# Reading a minibinder interface, round by round

Our target was an AMP-binding protein from Pseudomonas aeruginosa, possibly just one domain of it: AAGVHGEIELSYRELNRRANVLAHRLRAEGVGPDVPVGIAMQRSPELVVALLAALKAGGAYVPMDPSYPAERLAFLAEDSGIGLLLTQTFLQDELPFNAQLTNLCLDDPSLF

Our starting design was this 64-residue minibinder: MKKIIIDYSVNKFSDKGLTKFAKFLDSFLDKYDDDDDDAIITIRFVDDDDDDDDDDFSLRVREV

Predicted complex (target, then binder):
Amino acid sequence: AAGVHGEIELSYRELNRRANVLAHRLRAEGVGPDVPVGIAMQRSPELVVALLAALKAGGAYVPMDPSYPAERLAFLAEDSGIGLLLTQTFLQDELPFNAQLTNLCLDDPSLF
Amino acid sequence: MKKIIIDYSVNKFSDKGLTKFAKFLDSFLDKYDDDDDDAIITIRFVDDDDDDDDDDFSLRVREV
């Protein structure tokens, strides 16, 4: 049966503010049309911020659903050639990515 | 104050669906960039049993 599997609420101003801050950080990290950023997050306000920020930076993103098998996540990261991952603190230790990736955890308020 | 309710289909959690959603949201939010009032955006992740619908998400706007 159809149903709701969670919801998030954001003020427009806070969403836009956070997305702009992150977009500037992504461009400073080199994200752009030819340099994608990985996004590995559960459904959350942080996911929406990450998606908007990637778009605002003019870059592509590689979605890496945390529920995917670890082998699939590792392949996506290697095949896509990302150097930067947007994720969440509680996921960092569970994700099967090598130490070469730079992580930004969007649940860390100091980032904004 | 406006309330913007977006129902995103959990069946469409793919890079193409997310990209379409992000482009829509960015364009939609730019429309409200100069408003004096803030808006509350509620995004609901819903099952979509309607297989003949290509829409990844739907949007409603209400005054609160």
């Amino acid at each position: 049966a159809a149903g709701v599997h969670g919801e998030i609420e954001l003020s427009y101003r806070e969403l836009n503010r956070r997305a702009n801050v992150l977009a500037h950080r992504l461009r400073a990290e080199g994200v752009g049309p030819d340099v994608p950023v990985g996004i590995a997050m559960q459904r959350s306000p942080e996911l929406v911020v990450a998606l908007l920020a990637a778009l605002k930076a003019g870059g592509a993103y590689v979605p890496m659903d945390p529920s995917y098998p670890a082998e699939r996540l590792a392949f996506l990261a290697e095949d896509s050639g990302i150097g930067l991952l947007l994720t969440q603190t509680f996921l960092q230790d569970e994700l099967p990515f090598n130490a070469q990736l730079t992580n930004l955890c969007l649940d860390d308020p100091s980032l904004f | 104050m406006k309330k913007i309710i977006i129902d995103y289909s959990v069946n469409k959690f793919s890079d193409k669906g997310l990209t379409k959603f992000a482009k829509f949201l960015d364009s939609f939010l730019d429309k409200y960039d100069d408003d004096d009032d803030d808006a509350i955006i509620t995004i609901r992740f819903v099952d979509d049993d309607d297989d003949d619908d290509d829409d990844d998400f739907s949007l409603r706007v209400r005054e609160v």

At the site, the binder's second strand paired with the target's strand running from His5 to Ser11. The binder's helix lay against the target's Leu51, Leu52, Leu55 and Tyr61, and an acidic binder loop met the target's Tyr12 and Arg13.

Every structure and every effect on binding described here came from a prediction model, not from a laboratory test. In each round, a script mutated the best design so far, which we will call the incumbent.

## 1. D36K and V61S

We began with D36K and V61S, which together left the design about level by the score. The binder's loop residue 36 hydrogen-bonded to the target's Arg13 through its backbone, which lysine could do as well as aspartate. Binder position 61, in the third strand, had no lasting target contact as valine or serine. The starting design remained the incumbent.

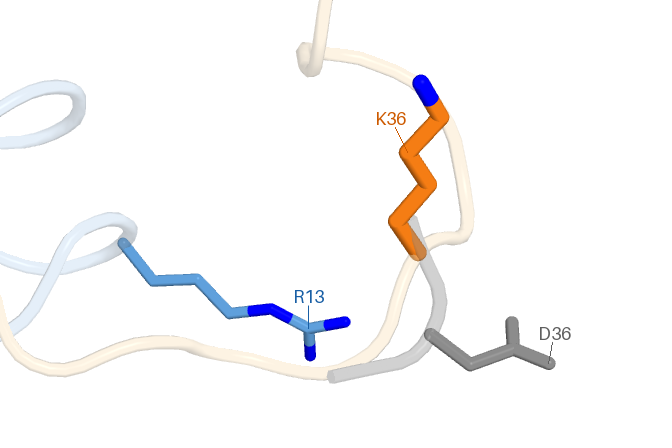
D36K is shown near the target's Arg13, with the old side chain gray, the new one orange and target residues blue. Each close-up shows one of several predicted models, with close polar atoms joined by dashes; the text follows the consensus of the predictions, so the two can differ.

## 2. A22R

With A22R, the design was predicted to bind more weakly, and it was set aside. The binder's helical Ala22 had rested on the target's Leu51. The arginine variant could not be placed reliably, so we can only infer that a long, charged side chain suited this hydrophobic spot poorly.

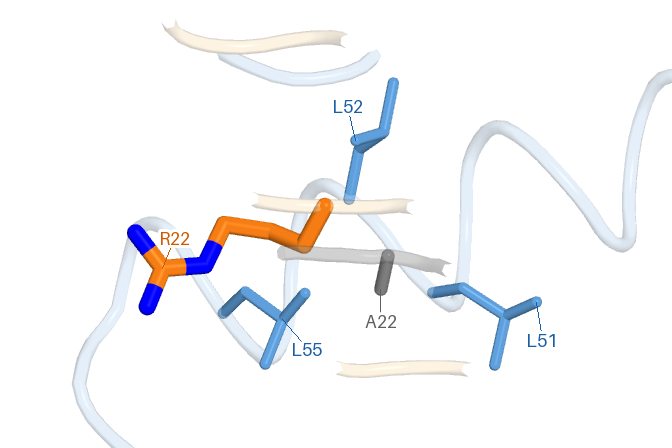
A22R is shown with the target's Leu51, Leu52 and Leu55.

## 3. T19I

T19I made no appreciable difference to predicted binding. In the binder's helix, Thr19 had hydrogen-bonded to the target's Tyr61 through both backbone and side chain. Isoleucine preserved the backbone bond and leaned against the tyrosine, apparently an even trade of polar contact for nonpolar. The incumbent kept its threonine.

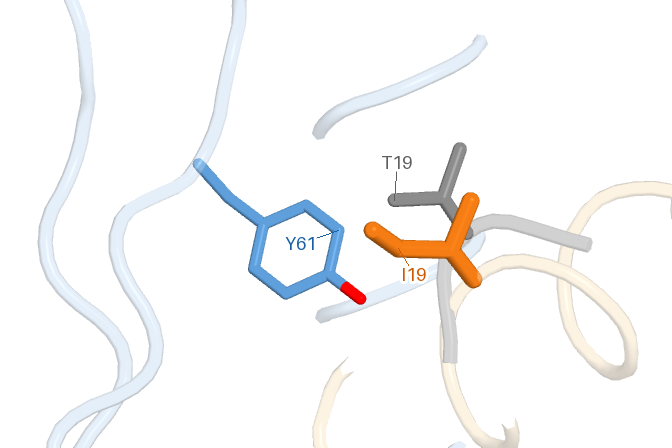
T19I is shown beside the target's Tyr61.

## 4. D38N

The D38N variant was inferior by the score and was dropped. The binder's loop residue Asp38 had hydrogen-bonded to the target's Ser11 and to the backbone of its Tyr12 and Arg13. Asparagine is similar in size but neutral, and it replaces an accepting oxygen with a donor group. That may have disrupted the network, although the variant's pose was too uncertain to tell.

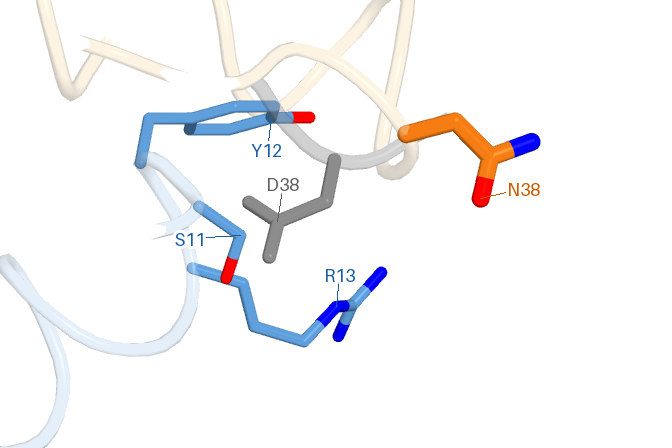
D38N is shown with the target's Ser11, Tyr12 and Arg13.

## 5. L25I

Next came L25I, which weakened predicted binding. Leu25, on the binder's helix, had nestled against the target's Leu52. Isoleucine is just as greasy, but it branches nearer the backbone and favors helices less. With no trustworthy pose for the variant, shape was only a plausible explanation. Leucine stayed.

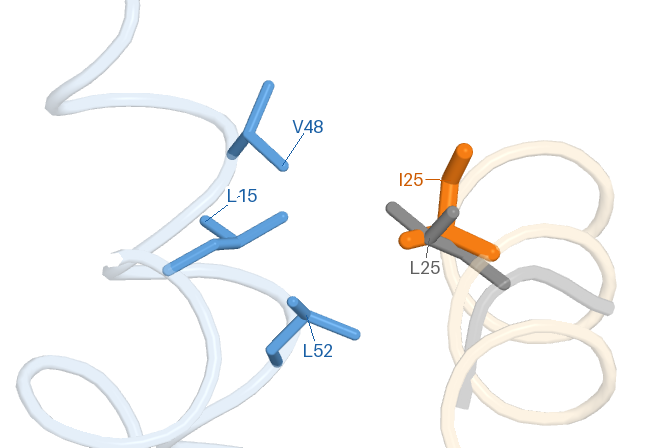
L25I is shown with the target's Leu15, Val48 and Leu52.

## 6. F45V

F45V was predicted to bind much more tightly, and it became the incumbent. In the binder's second strand, Phe45 had paired with the backbone of the target's His5 and Gly6 and touched its Arg43. Valine retained all of that and also fitted against the target's Ser44 and Pro45.

Nearby, the binder's Tyr8 gained a hydrogen bond to the target's Ser44 backbone and contact with its Val48. Some contacts disappeared, including the salt bridge from the binder's Asp26 to the target's Lys56. A compact, strand-favoring side chain probably let the surfaces settle closer together here.

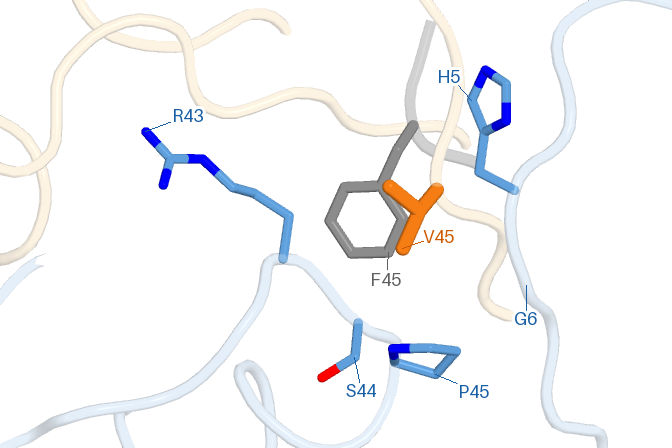
F45V is shown with the target's His5, Gly6, Arg43, Ser44 and Pro45.

## 7. I41Y

I41Y left the design far inferior by the score, so it went no further. Like isoleucine, tyrosine at this position in the binder's second strand paired with the target's Leu10 backbone and touched its Tyr12. However, the binder's Asp38 lost its hydrogen bonds to the target's Ser11, Tyr12 and Arg13. The larger ring may have displaced that loop, and a new salt bridge from the binder's Asp37 to the target's Arg13 evidently did not compensate.

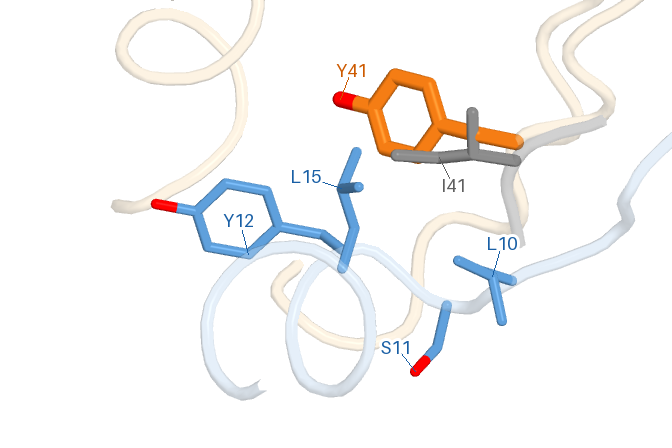
I41Y is shown with the target's Leu10, Ser11, Tyr12 and Leu15.

## 8. F13G and D15A

Together, F13G and D15A produced much weaker predicted binding, and neither was retained. The binder's loop residue Phe13 had lain against the target's Arg43, Leu47, Pro63, Met64 and Asp65, whereas glycine only grazed the surface. At helix position 15, alanine touched the target's Pro63 just as aspartate had. The missing ring was the likelier cause, but this round alone could not separate the mutations.

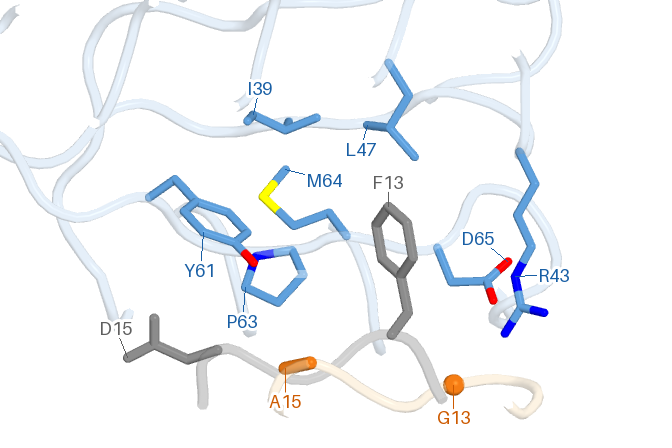
F13G and D15A are shown with target residues including Arg43, Leu47, Pro63 and Asp65.

## 9. T42I and V46Y

The pairing of T42I with V46Y was far inferior by the score, and the incumbent stood. In the binder's second strand, Thr42 had hydrogen-bonded to the target's Glu9, while Val46 had only brushed the target's Gly3, Val4 and His5. The mutations removed a hydroxyl at one position and added bulk at the other. No dependable pose emerged, leaving the share of each unclear.

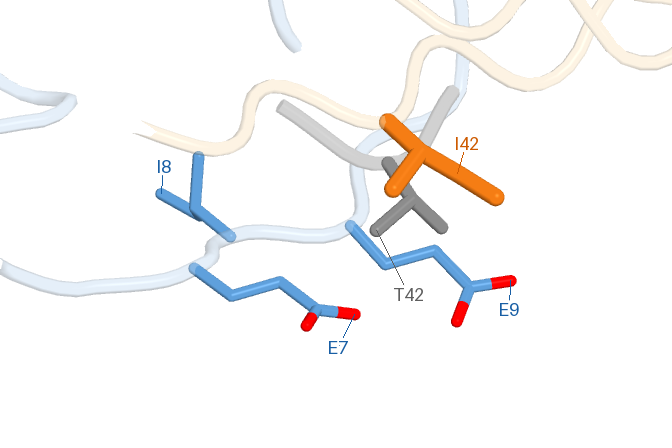
T42I is shown with the target's Glu7, Ile8 and Glu9.

## 10. F13Y and D15A

F13Y with D15A was superior by the score, and both mutations passed into the new incumbent. The binder's Tyr13 kept an aromatic ring against the target's Arg43, Pro63 and Asp65. It traded contact with the target's Leu47 and Met64 for Pro66, and added a hydrogen bond to the target's Met41 backbone. The binder's Ala15 still rested on Pro63.

This variant differed from round 8 only at position 13, so tyrosine clearly outperformed glycine. How much of the gain over the incumbent came from tyrosine, and how much from alanine, remained open.

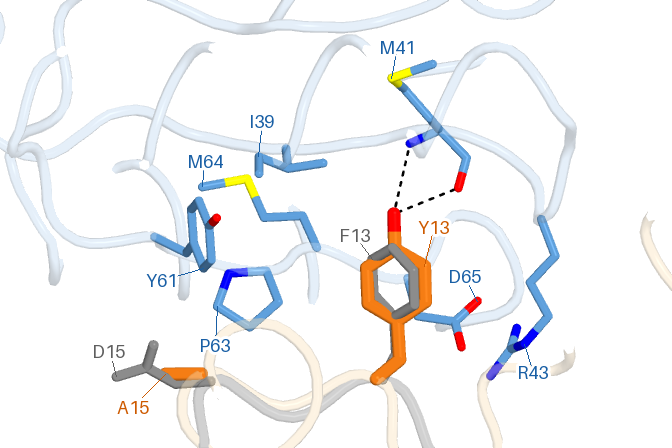
F13Y and D15A are shown with target residues including Met41, Arg43, Pro63 and Asp65.

## 11. V45F

The reversal V45F was predicted to bind far more weakly, so valine stayed. Phenylalanine maintained the strand pairing and touched the target's Ile8, but lost the target's Ser44 and Pro45. The binder's Tyr8 also let go of the target's Ser44 and Val48. This mirrored round 6 and supported the inference that the ring held these surfaces apart.

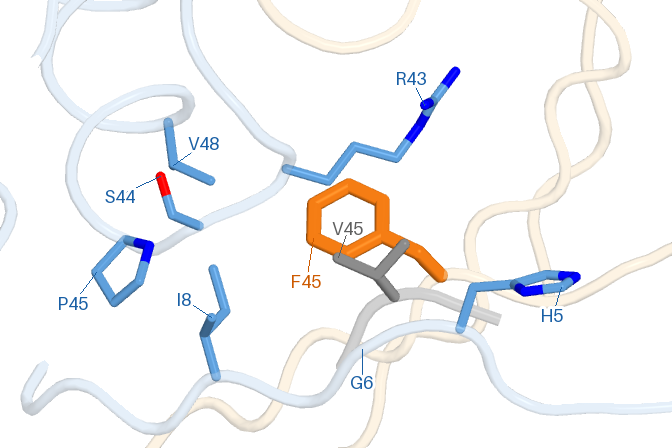
V45F is shown with target residues including Ile8, Arg43, Ser44 and Pro45.

## 12. T42I

On its own, T42I was inferior by the score and was discarded. Isoleucine lay against the target's Glu7 and Glu9 but could not reproduce threonine's hydrogen bond to Glu9. Beside these acidic side chains, a hydroxyl seemed more useful than extra hydrocarbon. The same loss may have contributed in round 9.

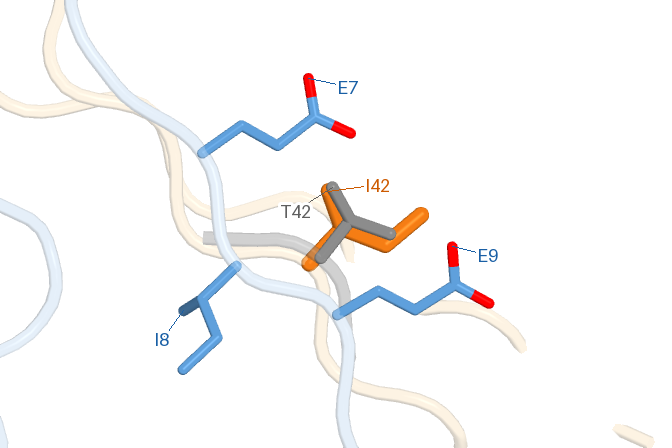
T42I is shown beside the target's Glu7, Ile8 and Glu9.

## 13. D47N

Predicted binding became much weaker with D47N, and the incumbent held. In the binder's loop after the second strand, both aspartate and asparagine hydrogen-bonded to the target's His5 and Gly3 backbone, though asparagine no longer packed against Gly3. The negative charge may have mattered, but the small contact changes did not explain so large a drop.

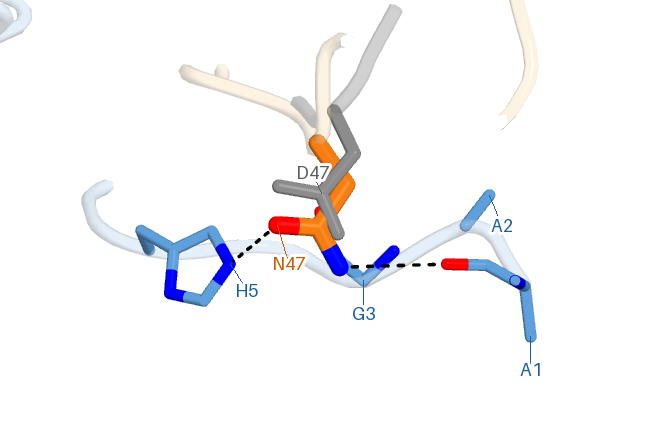
D47N is shown with the target's Ala1, Ala2, Gly3 and His5.

## 14. A39P and V45F

Combining A39P with V45F gave a design far inferior by the score, and neither mutation was kept. Proline in the binder's loop preserved alanine's backbone bond to the target's Tyr12 and added packing there. The binder's Phe45 again lost the target's Pro45, and the binder's Tyr8 again lost the target's Ser44 and Val48. Since V45F alone had been very costly, proline's own effect could not be judged.

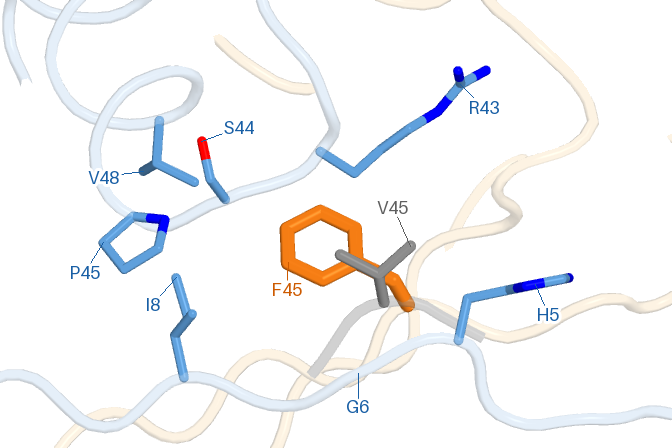
V45F is shown with target residues including Gly6, Arg43, Ser44, Pro45 and Val48.

## 15. K23S

The K23S variant was predicted to bind more weakly and was passed over. Lys23, on the binder's helix, had lain against the target's Leu55, which serine scarcely reached. Lysine's long hydrocarbon stem was probably providing hydrophobic contact, a role easily overlooked in a charged residue.

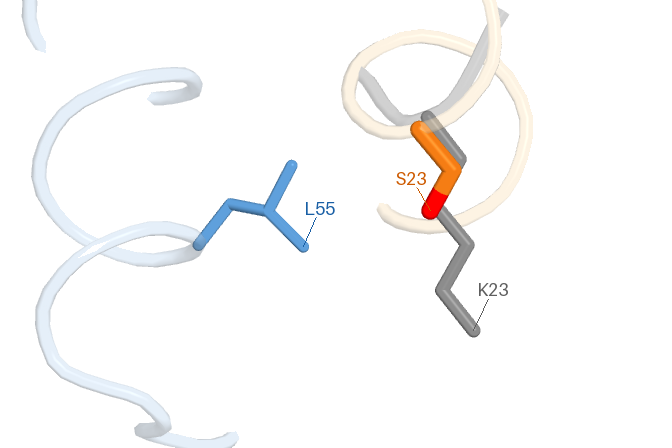
K23S is shown beside the target's Leu55.

## 16. A15G

A15G was inferior by the score, so alanine remained. The binder's Ala15 had sat against the target's Pro63, while glycine made only glancing contact with the target's Tyr61 and Pro63. Removing the methyl group probably cost both packing and helix stability.

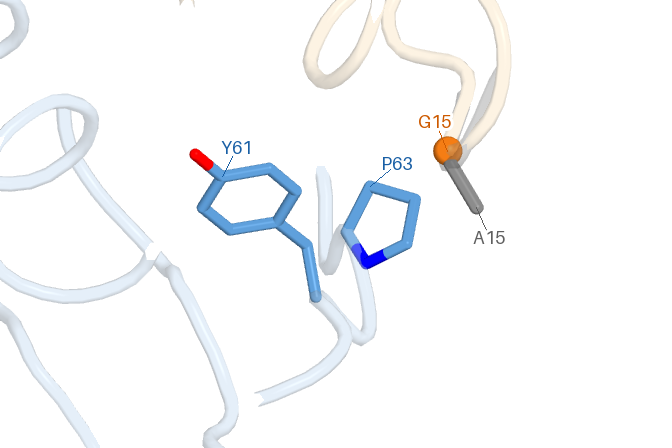
A15G is shown with the target's Tyr61 and Pro63.

## What this target wants from a binder

The best design overall came from round 10 and carried F13Y, D15A and F45V: MKKIIIDYSVNKYSAKGLTKFAKFLDSFLDKYDDDDDDAIITIRVVDDDDDDDDDDFSLRVREV

It was predicted to bind far more tightly than the starting design, and its interface was modelled with confidence.

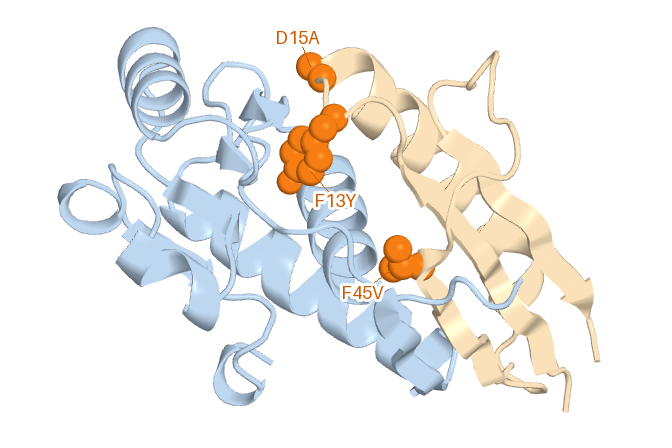
The final complex shows the target in pale blue, the binder in pale orange and the side chains that differ from the start as orange spheres.

The predictions favored a binder strand that paired with the target's edge through Ile41, Ile43 and Val45. Compact, branched side chains suited binder positions 41 and 45, where the aromatic rings tested were costly, and Val45 went with close contact between the binder's Tyr8 and the target. Binder position 42 favored a hydroxyl facing the target's Glu9. Flanking the strand, Asp38 and Asp47 both outperformed their neutral counterparts.

At binder position 13, the predictions favored an aromatic ring, with tyrosine plus Ala15 the best combination tried. Along the binder's helix, they favored small Ala22 against the target's Leu51, Leu25 rather than isoleucine, and a side chain at 23 long enough to reach the target's Leu55. Binder position 19 accepted threonine or isoleucine.

The changes to avoid, by these predictions, were bulk at 22, 41 or 45, loss of the charge at 38 or 47, loss of the hydroxyl at 42, and trimming 13, 15 or 23 until they no longer rested on the target.